# Shaping a minibinder against hyaluronan and proteoglycan link protein 4

Target sequence: SVVVQTAPGQVVSHRGGTIVLPCRYHYEAAAHGHDGVRLKWTKVVDPLAFTDVFVALGPQHRAFGSYRGRAELQGDGPGDASLVLRNVTLQDYGRYECEVTNELEDDAGMVKLDLE

Starting binder sequence: SRRKEDLSLEERIYEAAGIARRLQRRAERGMVTEVGLNKALDRLEDVLGDEFDKARYRREVSAAPSMREAYELLARIALAFVEALRAEHAQ

Predicted structure:
């Protein structure tokens, strides 16, 4: 099955900084590789409200809204869904969800971005 | 994955709400499988603890007319726990 691992606590940054929202994942069956998974980052503004931040499916990717031009995956390697966010603003602070999905299953983790 | 004893009440609220949200999205998109349903049940037990009667809820969702409806029912169950925890948190 897929297992997502994020930071155990919060990540902190000052305004204007660049930060990495950590998210790693692995499949217990090595035969699948990491191609074909969907990676999705959303901001959770309250438990039941959220906005899209970034999505990737293979080589295709897209950032949304104010994250355009500021959000990208840390690397292309298998098992790394960590998101680099540049030029942090006050509106960026809060909880983010990293979701990894295929046709059979998913997993997700949360990362909290706090002001330094 | 993190368990109830490792999470604050606020974290449990956000985690359970997230699980419900993902179940709803998958139901809407037709991305529904027994493997995914069982994983969600296991994760909800991990997050919510003994108060989440996994065996009972598995039986209830398995009786649904379709996998889509099973996902929707489990999401409703999870949201009921979210509402209860939010009420406790507000106290």
């Amino acid at each position: 099955s897929v297992v997502v691992q994020t930071a155990p606590g919060q990540v902190v940054s000052h305004r204007g900084g660049t930060i990495v929202l950590p998210c790693r994942y692995h499949y217990e069956a090595a035969a699948h590789g990491h191609d074909g998974v969907r990676l999705k980052w959303t901001k959770v503004v309250d438990p039941l409200a959220f906005t899209d931040v970034f999505v990737a499916l293979g080589p295709q990717h897209r950032a949304f809204g104010s994250y355009r031009g500021r959000a990208e995956l840390q690397g292309d390697g298998p098992g790394d869904a960590s998101l680099v966010l540049r030029n942090v603003t006050l509106q960026d602070y809060g909880r983010y969800e990293c979701e990894v999905t295929n046709e059979l299953e998913d997993d997700a983790g949360m990362v909290k971005l706090d002001l330094e | 994955s993190r368990r109830k004893e490792d999470l604050s009440l606020e974290e449990r609220i956000y985690e359970a709400a997230g699980i419900a949200r993902r179940l709803q999205r998958r139901a809407e998109r037709g991305m529904v499988t027994e493997v995914g349903l069982n994983k969600a049940l296991d994760r909800l037990e991990d997050v919510l603890g003994d108060e989440f009667d996994k065996a009972r809820y598995r039986r209830e969702v398995s009786a649904a007319p379709s996998m889509r409806e099973a996902y929707e029912l489990l999401a409703r169950i999870a949201l009921a726990f979210v509402e209860a925890l939010r009420a406790e948190h507000a106290q």

The target is the Ig-like C2-type domain of human hyaluronan and proteoglycan link protein 4, and the binder is a helical minibinder of 91 residues. The site spans several target strands and their loops. It includes an acidic patch (E97, E99, E105, D106, D107), a nonpolar area (V44, P47, L48, F50) and basic residues such as R95 and K112.

All structures and binding outcomes here are computed predictions, not laboratory measurements. Each candidate makes one or more swaps in the reference, the best binder up to that point, and is compared with it.

## The acidic patch and the P47 loop

What is the verdict on R22P: tighter, looser or the same binding? Looser, by prediction, so the starting design remains the reference. In binder helix 1, R22 forms a salt bridge with target E97 and rests against E99 and A108. Proline only grazes A108, although binder R25 now reaches target E99. The lost charge pair and proline's poor fit within a helix probably both contribute.

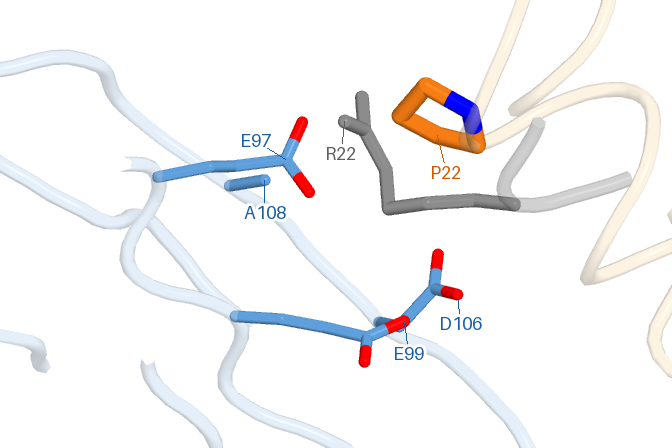
R22P near target E97, E99, D106 and A108, with the old side chain gray, the new one orange and target residues blue. The close-ups each come from a single predicted structure, whose polar contacts are dashed; only those that persist from model to model count as bonds in the text.

Should R86P be considered a gain-of-binding swap? Yes, the predicted gain is large, and this candidate becomes the reference. In binder helix 4, R86 pairs with target D46 and lies against P47, while proline makes no lasting contact. Elsewhere, binder R22 settles against target D106, and binder R26 trades its packing there for hydrogen bonds to the target backbone at E103 and E105. That adjustment may help, but the contacts at position 86 do not explain the gain.

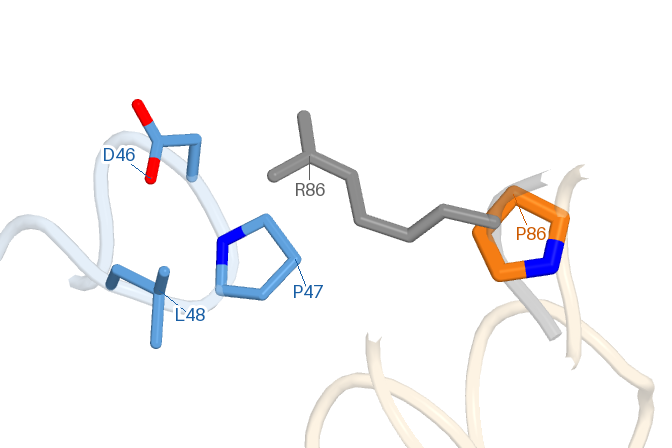
R86P beside target D46, P47 and L48.

Would R26Y+R43P strengthen the binder's grip? No, the modelled grip is far weaker, and the reference stands. Binder R26 hydrogen-bonds to the target backbone at N102, E103 and E105 and pairs with D106, while R43, in binder helix 2, pairs with target D107. The candidate cannot be placed reliably, so its contacts are unknown. Losing positive charge or distorting helix 2 could be responsible.

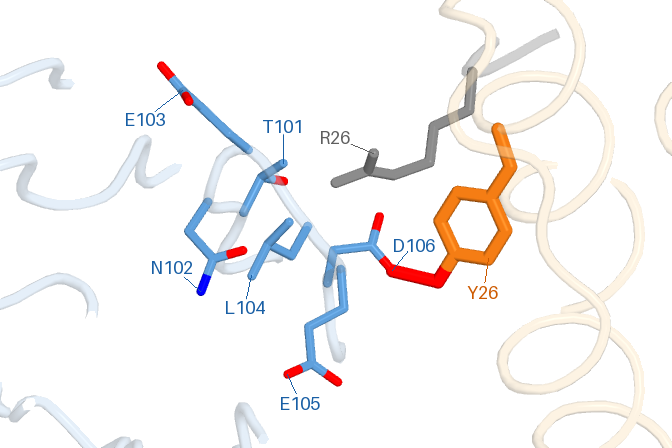
R26Y beside the target stretch from T101 to D106.

## The edges of the site

Is binding tighter, looser or the same with M31E? About the same in the prediction, and the swap is not kept. M31, in a binder loop, only brushes target N102 and E103, and glutamate only brushes target R38. Neither side chain seems engaged enough to matter.

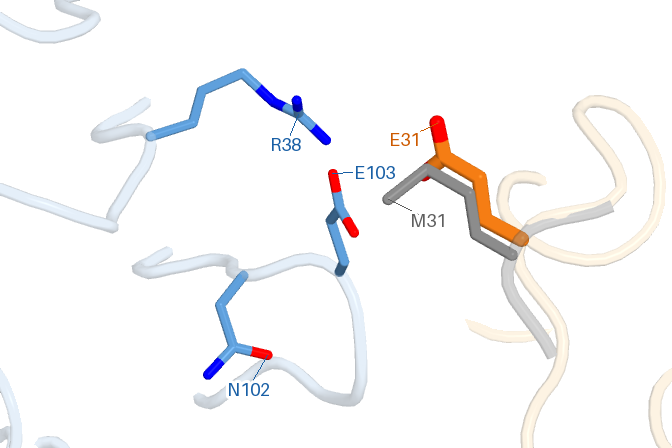
M31E near target R38, N102 and E103.

Does E11D+M31E count as a gain of binding? No, computed binding is essentially neutral, and the reference is unchanged. In binder helix 1, E11 skims target P8 and R95, whereas D11 forms salt bridges with R95 and K112. Binder E31 again makes only glancing contact with target R38. New salt bridges need not bring a benefit, perhaps because exposed charges are already well satisfied by water.

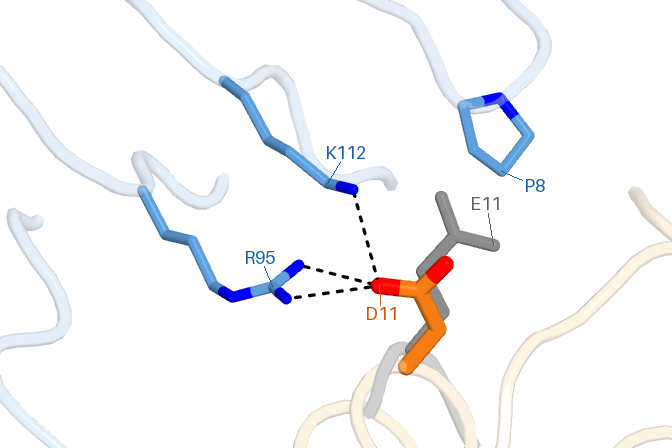
E11D near target P8, R95 and K112.

## Helices 1 and 2 along the target strands

Would I13L+E15I+G18K+R26S give the binder a firmer hold? No, the predicted hold is much weaker, and the swaps are dropped. In the reference, binder I13 rests on target P47, binder E15 and G18 make only light contact, and binder R26 engages the target between N102 and D106. No dependable binding arrangement emerges for the candidate. Serine lacks arginine's reach and charge, and lysine may crowd position 18, but these effects cannot be separated.

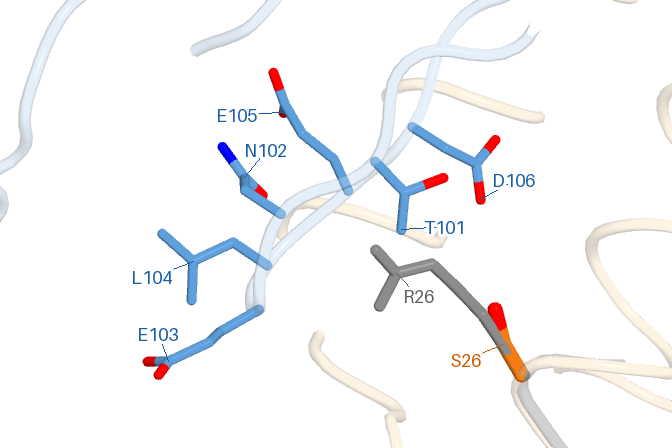
R26S near target T101 to D106, with the candidate laid onto the earlier design's pose.

How does I13S+E15A+R22F+R43H bind: tighter, looser or the same? Far looser, as computed, so the reference stays. Binder R22 forms salt bridges with target E97 and D106, and binder R43 with target D107. Phenylalanine and histidine are unlikely to replace these, and serine offers target P47 less nonpolar surface than isoleucine. This reasoning rests on the old contacts, since the candidate's placement is uncertain.

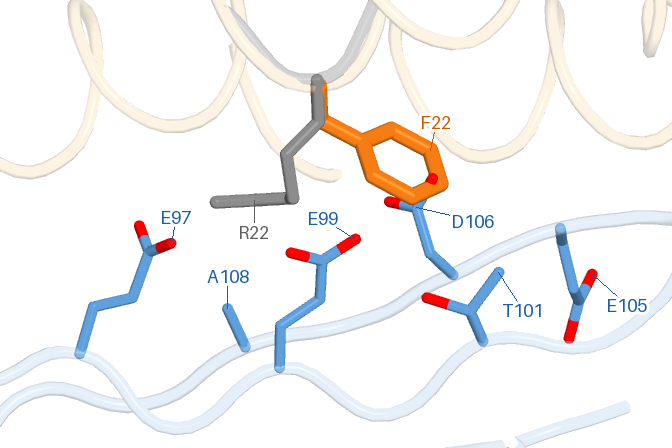
R22F near target E97, E99, D106 and A108, with the candidate overlaid on the earlier design's pose.

Is R2L+E15T+G18S+P86R a gain-of-binding candidate? Yes, it is predicted to gain binding, and it becomes the reference. Near the binder's N-terminus, L2 still lies against target P8 but gives up arginine's bonds to D107 and the A108 backbone. Binder T15 remains marginal, by target M110. Binder S18 adds a hydrogen bond to target E97, which glycine hardly reached, while binder R22 loses its salt bridge there. The restored R86 again engages target D46 and P47. The gain belongs to the combination, as no swap is isolated.

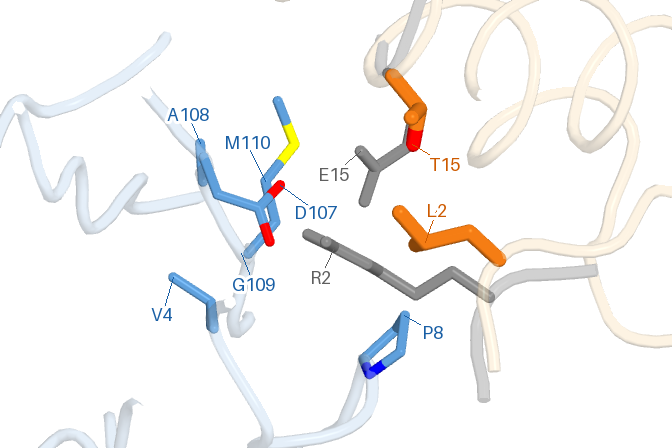
R2L+E15T near target P8, D107, A108 and M110.

Does A17G+K39A strengthen the grip on the target? No, it greatly weakens the modelled grip and is discarded. Binder A17 sits against target P47, which glycine scarcely meets. In binder helix 2, K39 hydrogen-bonds to the target backbone at V2 and D106 and pairs with E105, whereas alanine retains only a faint touch on E105. Both losses may count, along with glycine's tendency to loosen a helix.

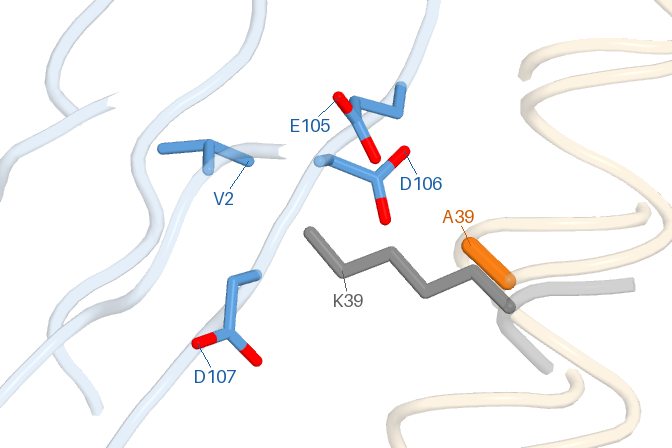
K39A near target V2, E105, D106 and D107.

Tighter, looser or the same: where does R43L fall? Predicted binding is looser, and the reference keeps R43. This arginine forms a salt bridge with target D107, which leucine only grazes. Because the swap comes alone, it suggests that a long, positive side chain is useful at this point on helix 2.

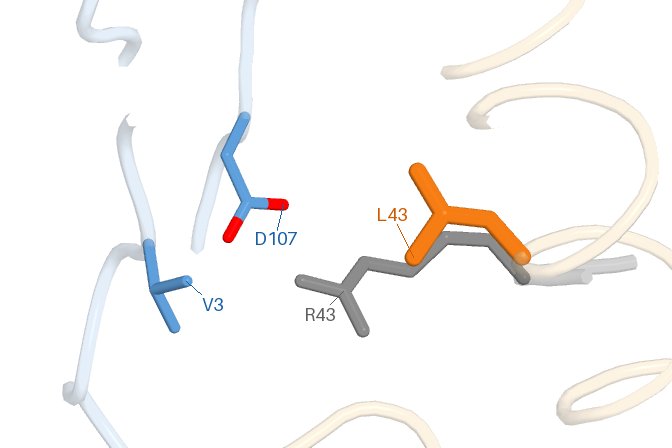
R43L near target V3 and D107.

## The face of helix 1

Should E11D+A20Y be classed as a gain of binding? Yes, computed binding improves, and both swaps enter the reference. Binder D11 again bridges to target R95 and K112. Binder A20 has no stable contact, but the larger tyrosine reaches target L48, as binder L79 now does too. Binder R25 also gains a salt bridge with target D106. Covering nonpolar L48 is a plausible explanation, given the earlier neutral candidate containing E11D, but A20Y is not tested alone.

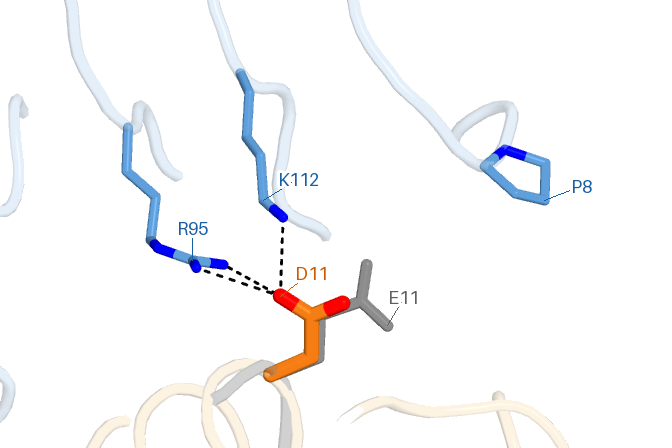
E11D with target P8, R95 and K112.

Would R21P make the binder hold on more firmly? No, the expected hold is far weaker, and R21 stays. This arginine hydrogen-bonds to the backbone of target P47, lies against F50 and pairs with E97. Proline keeps only the F50 contact, and binder R25 loses its bridge to target D106. The swap probably both removes a link between the nonpolar and acidic areas and disturbs helix 1.

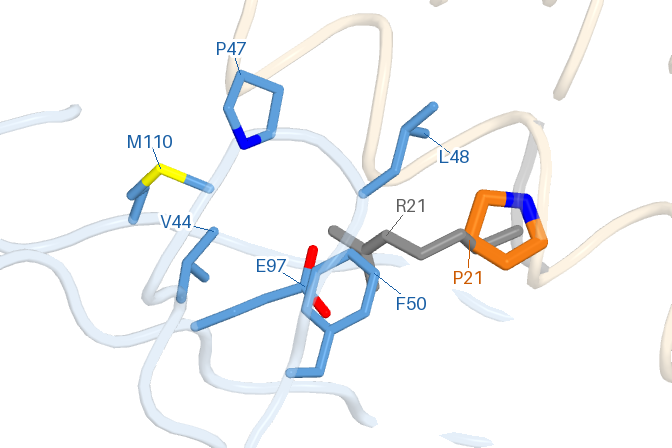
R21P near target P47, L48, F50 and E97.

What is the call on S1F+S18Y: tighter, looser or the same? Much looser in the model, so neither swap is kept. Binder position 1 makes no lasting contact with either side chain. Y18 replaces serine's hydrogen bond to target E97 with packing against E97, A108 and M110 and a bond to the A108 backbone. The binder shifts, and its Y14, R21 and R22 lose contacts with target M110, P47 and E99, respectively. Tyrosine may be too bulky here for the helix to keep its seat.

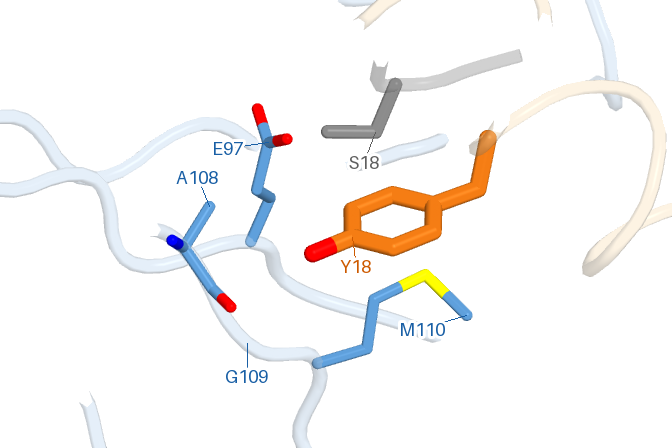
S18Y near target E97, A108, G109 and M110.

Does R22H+K39Y qualify as a gain of binding? No, it shows a large predicted loss and is set aside. Binder R22 lies against target E99 and pairs with D106, while histidine only skims D106. Y39 keeps none of lysine's contacts with target V2 and E105 to D107. Binder R26 also loses its hydrogen bonds to the target backbone. Together the swaps appear to unravel the polar network at the acidic patch.

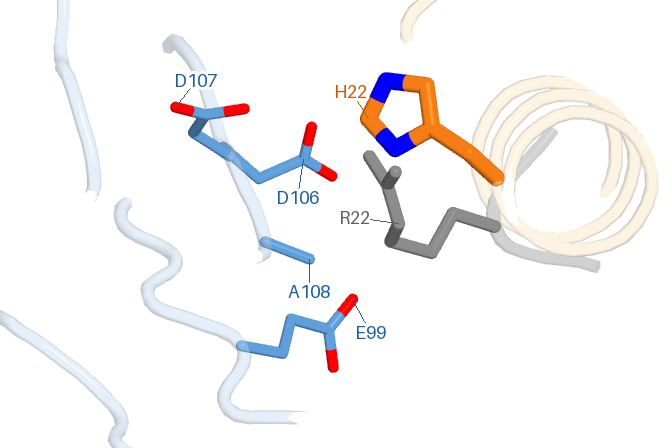
R22H near target E99, D106, D107 and A108.

Would S1L+A17I+R26Y+T33F tighten the binder's grip? No, the computed grip weakens sharply, and the reference holds. Binder L1 stays unengaged, and I17 reaches target L48 as well as P47, but binder I13 and Y14 lose some packing. Y26 hydrogen-bonds to target E99 and D106, without arginine's salt bridge or backbone bonds. In the binder loop, F33 still touches target L104 but lacks threonine's bond to its backbone. Any of these losses could contribute.

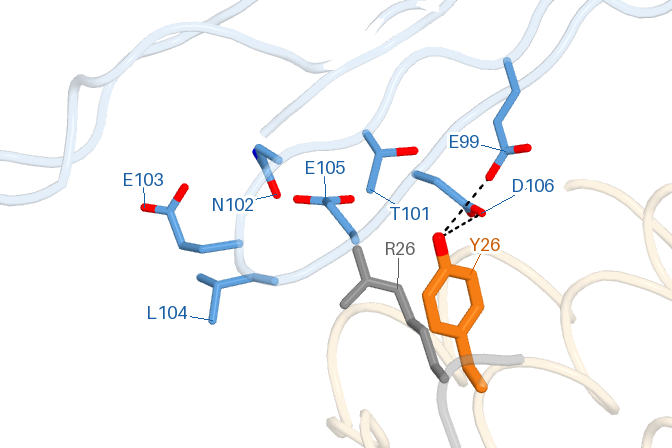
R26Y near target E99 and T101 to D106.

Does Y14D+T15M leave binding tighter, looser or the same? Looser, by prediction, and it is not carried forward. Binder Y14 spreads across target V44, D46, P47, R95 and M110. Aspartate retains only R95 and M110, forming a salt bridge with R95 as binder D11 loses its own. Binder M15 merely brushes target P8 and M110. A charge pair seems a poor substitute for the ring's broad coverage.

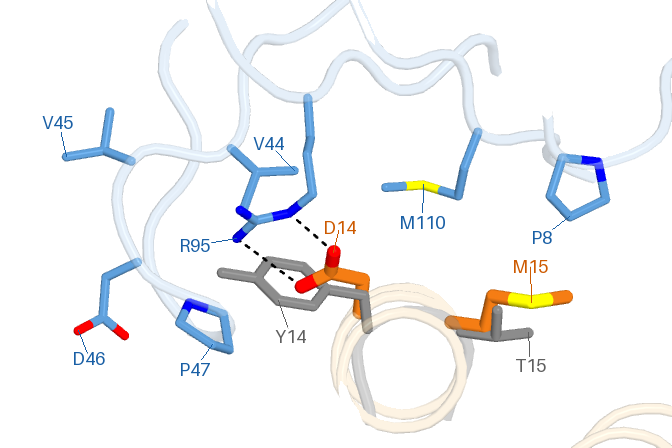
Y14D+T15M near target P8, V44, D46, P47, R95 and M110.

Should T15E be regarded as a gain-of-binding swap? No, modelled binding is about neutral, so T15 remains. Both side chains make only slight contact with target M110. Binder E10 loses its salt bridge to target R95 with little apparent cost. Position 15 seems to accept either residue.

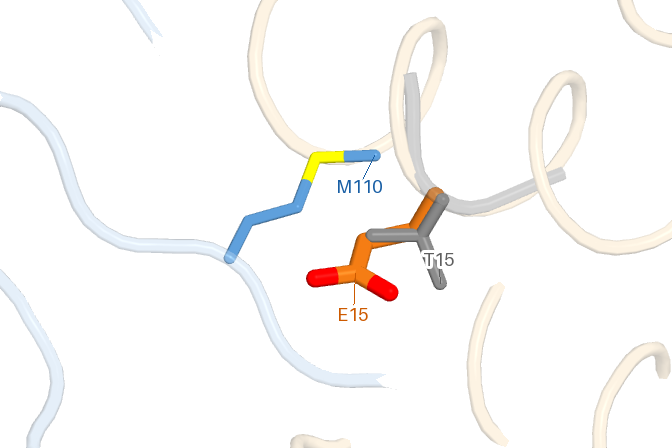
T15E beside target M110.

## The L104 loop and the outer salt bridges

Would T33M+R86W strengthen the binder's hold? No, the predicted hold weakens, and the reference is retained. Binder M33 rests against target L104 without threonine's hydrogen bond to the backbone. Binder W86 keeps target P47 but loses the salt bridge to D46. Binder V35 gains contact with L104, while binder R25 loses its bridge to target D106. Nonpolar contact apparently fails to repay the polar losses, though neither swap can be singled out.

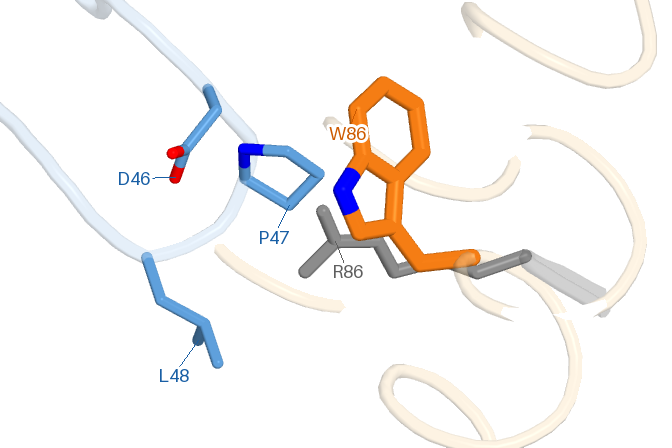
R86W beside target D46, P47 and L48.

What is the verdict on E10Q+T33L: tighter, looser or the same? Looser, as computed, and the swaps are not adopted. Binder Q10 touches target R95 but cannot form glutamate's salt bridge. Binder L33 keeps contact with target L104 and loses the hydrogen bond to its backbone. Every replacement of T33 removes that bond, which hints at its value, although each comes with other swaps.

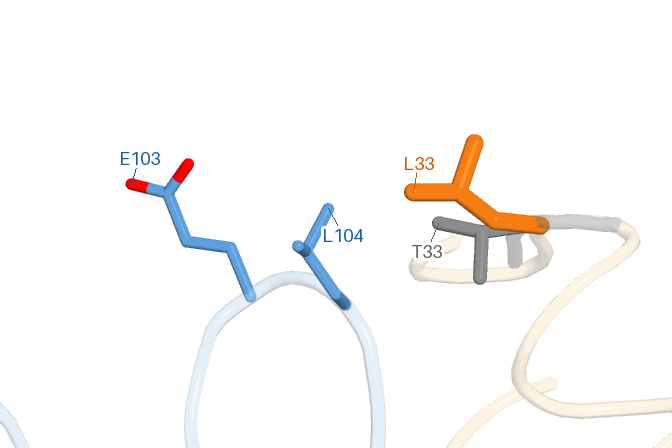
T33L beside target E103 and L104.

## The whole interface

The best design is the reference established by E11D+A20Y. It differs from the start by R2L+E11D+E15T+G18S+A20Y, with R86P adopted and then reversed. It is predicted to bind far better than the starting design, and its interface is modelled with confidence.

Final binder sequence: SLRKEDLSLEDRIYTAASIYRRLQRRAERGMVTEVGLNKALDRLEDVLGDEFDKARYRREVSAAPSMREAYELLARIALAFVEALRAEHAQ

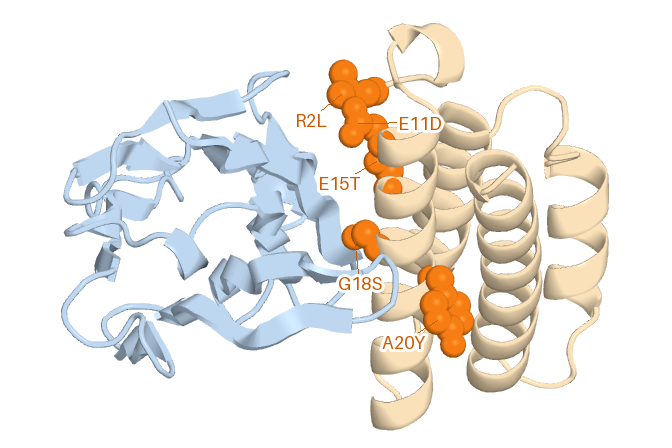
The final complex, with the target pale blue, the binder pale orange and the side chains that differ from the start as orange spheres.

The predictions favor long, positive binder side chains facing the target's acidic patch: R21, R22, R25, R26, K39 and R43. Of these, R21, R26 and K39 also hydrogen-bond to the target backbone. Single swaps support R21, R22 and R43, although the prolines at 21 and 22 may also act through helix shape.

Around target P47 and L48, the favored binder offers nonpolar and aromatic surface through I13, Y14, A17, Y20 and L79. It also carries small hydrogen-bonding side chains, with S18 at target E97 and T33 at the target L104 backbone. Support for these choices comes from combined swaps and modelled contacts. The salt bridges from binder E10, D11 and R86 are of less certain value, and binder positions 15 and 31 accept glutamate with little effect.

The predictions argue against proline in the middle of helix 1, bulk at position 18, loss of the Y14 ring, and replacing the basic or hydrogen-bonding side chains along the acidic patch and the L104 loop with ones that can only pack.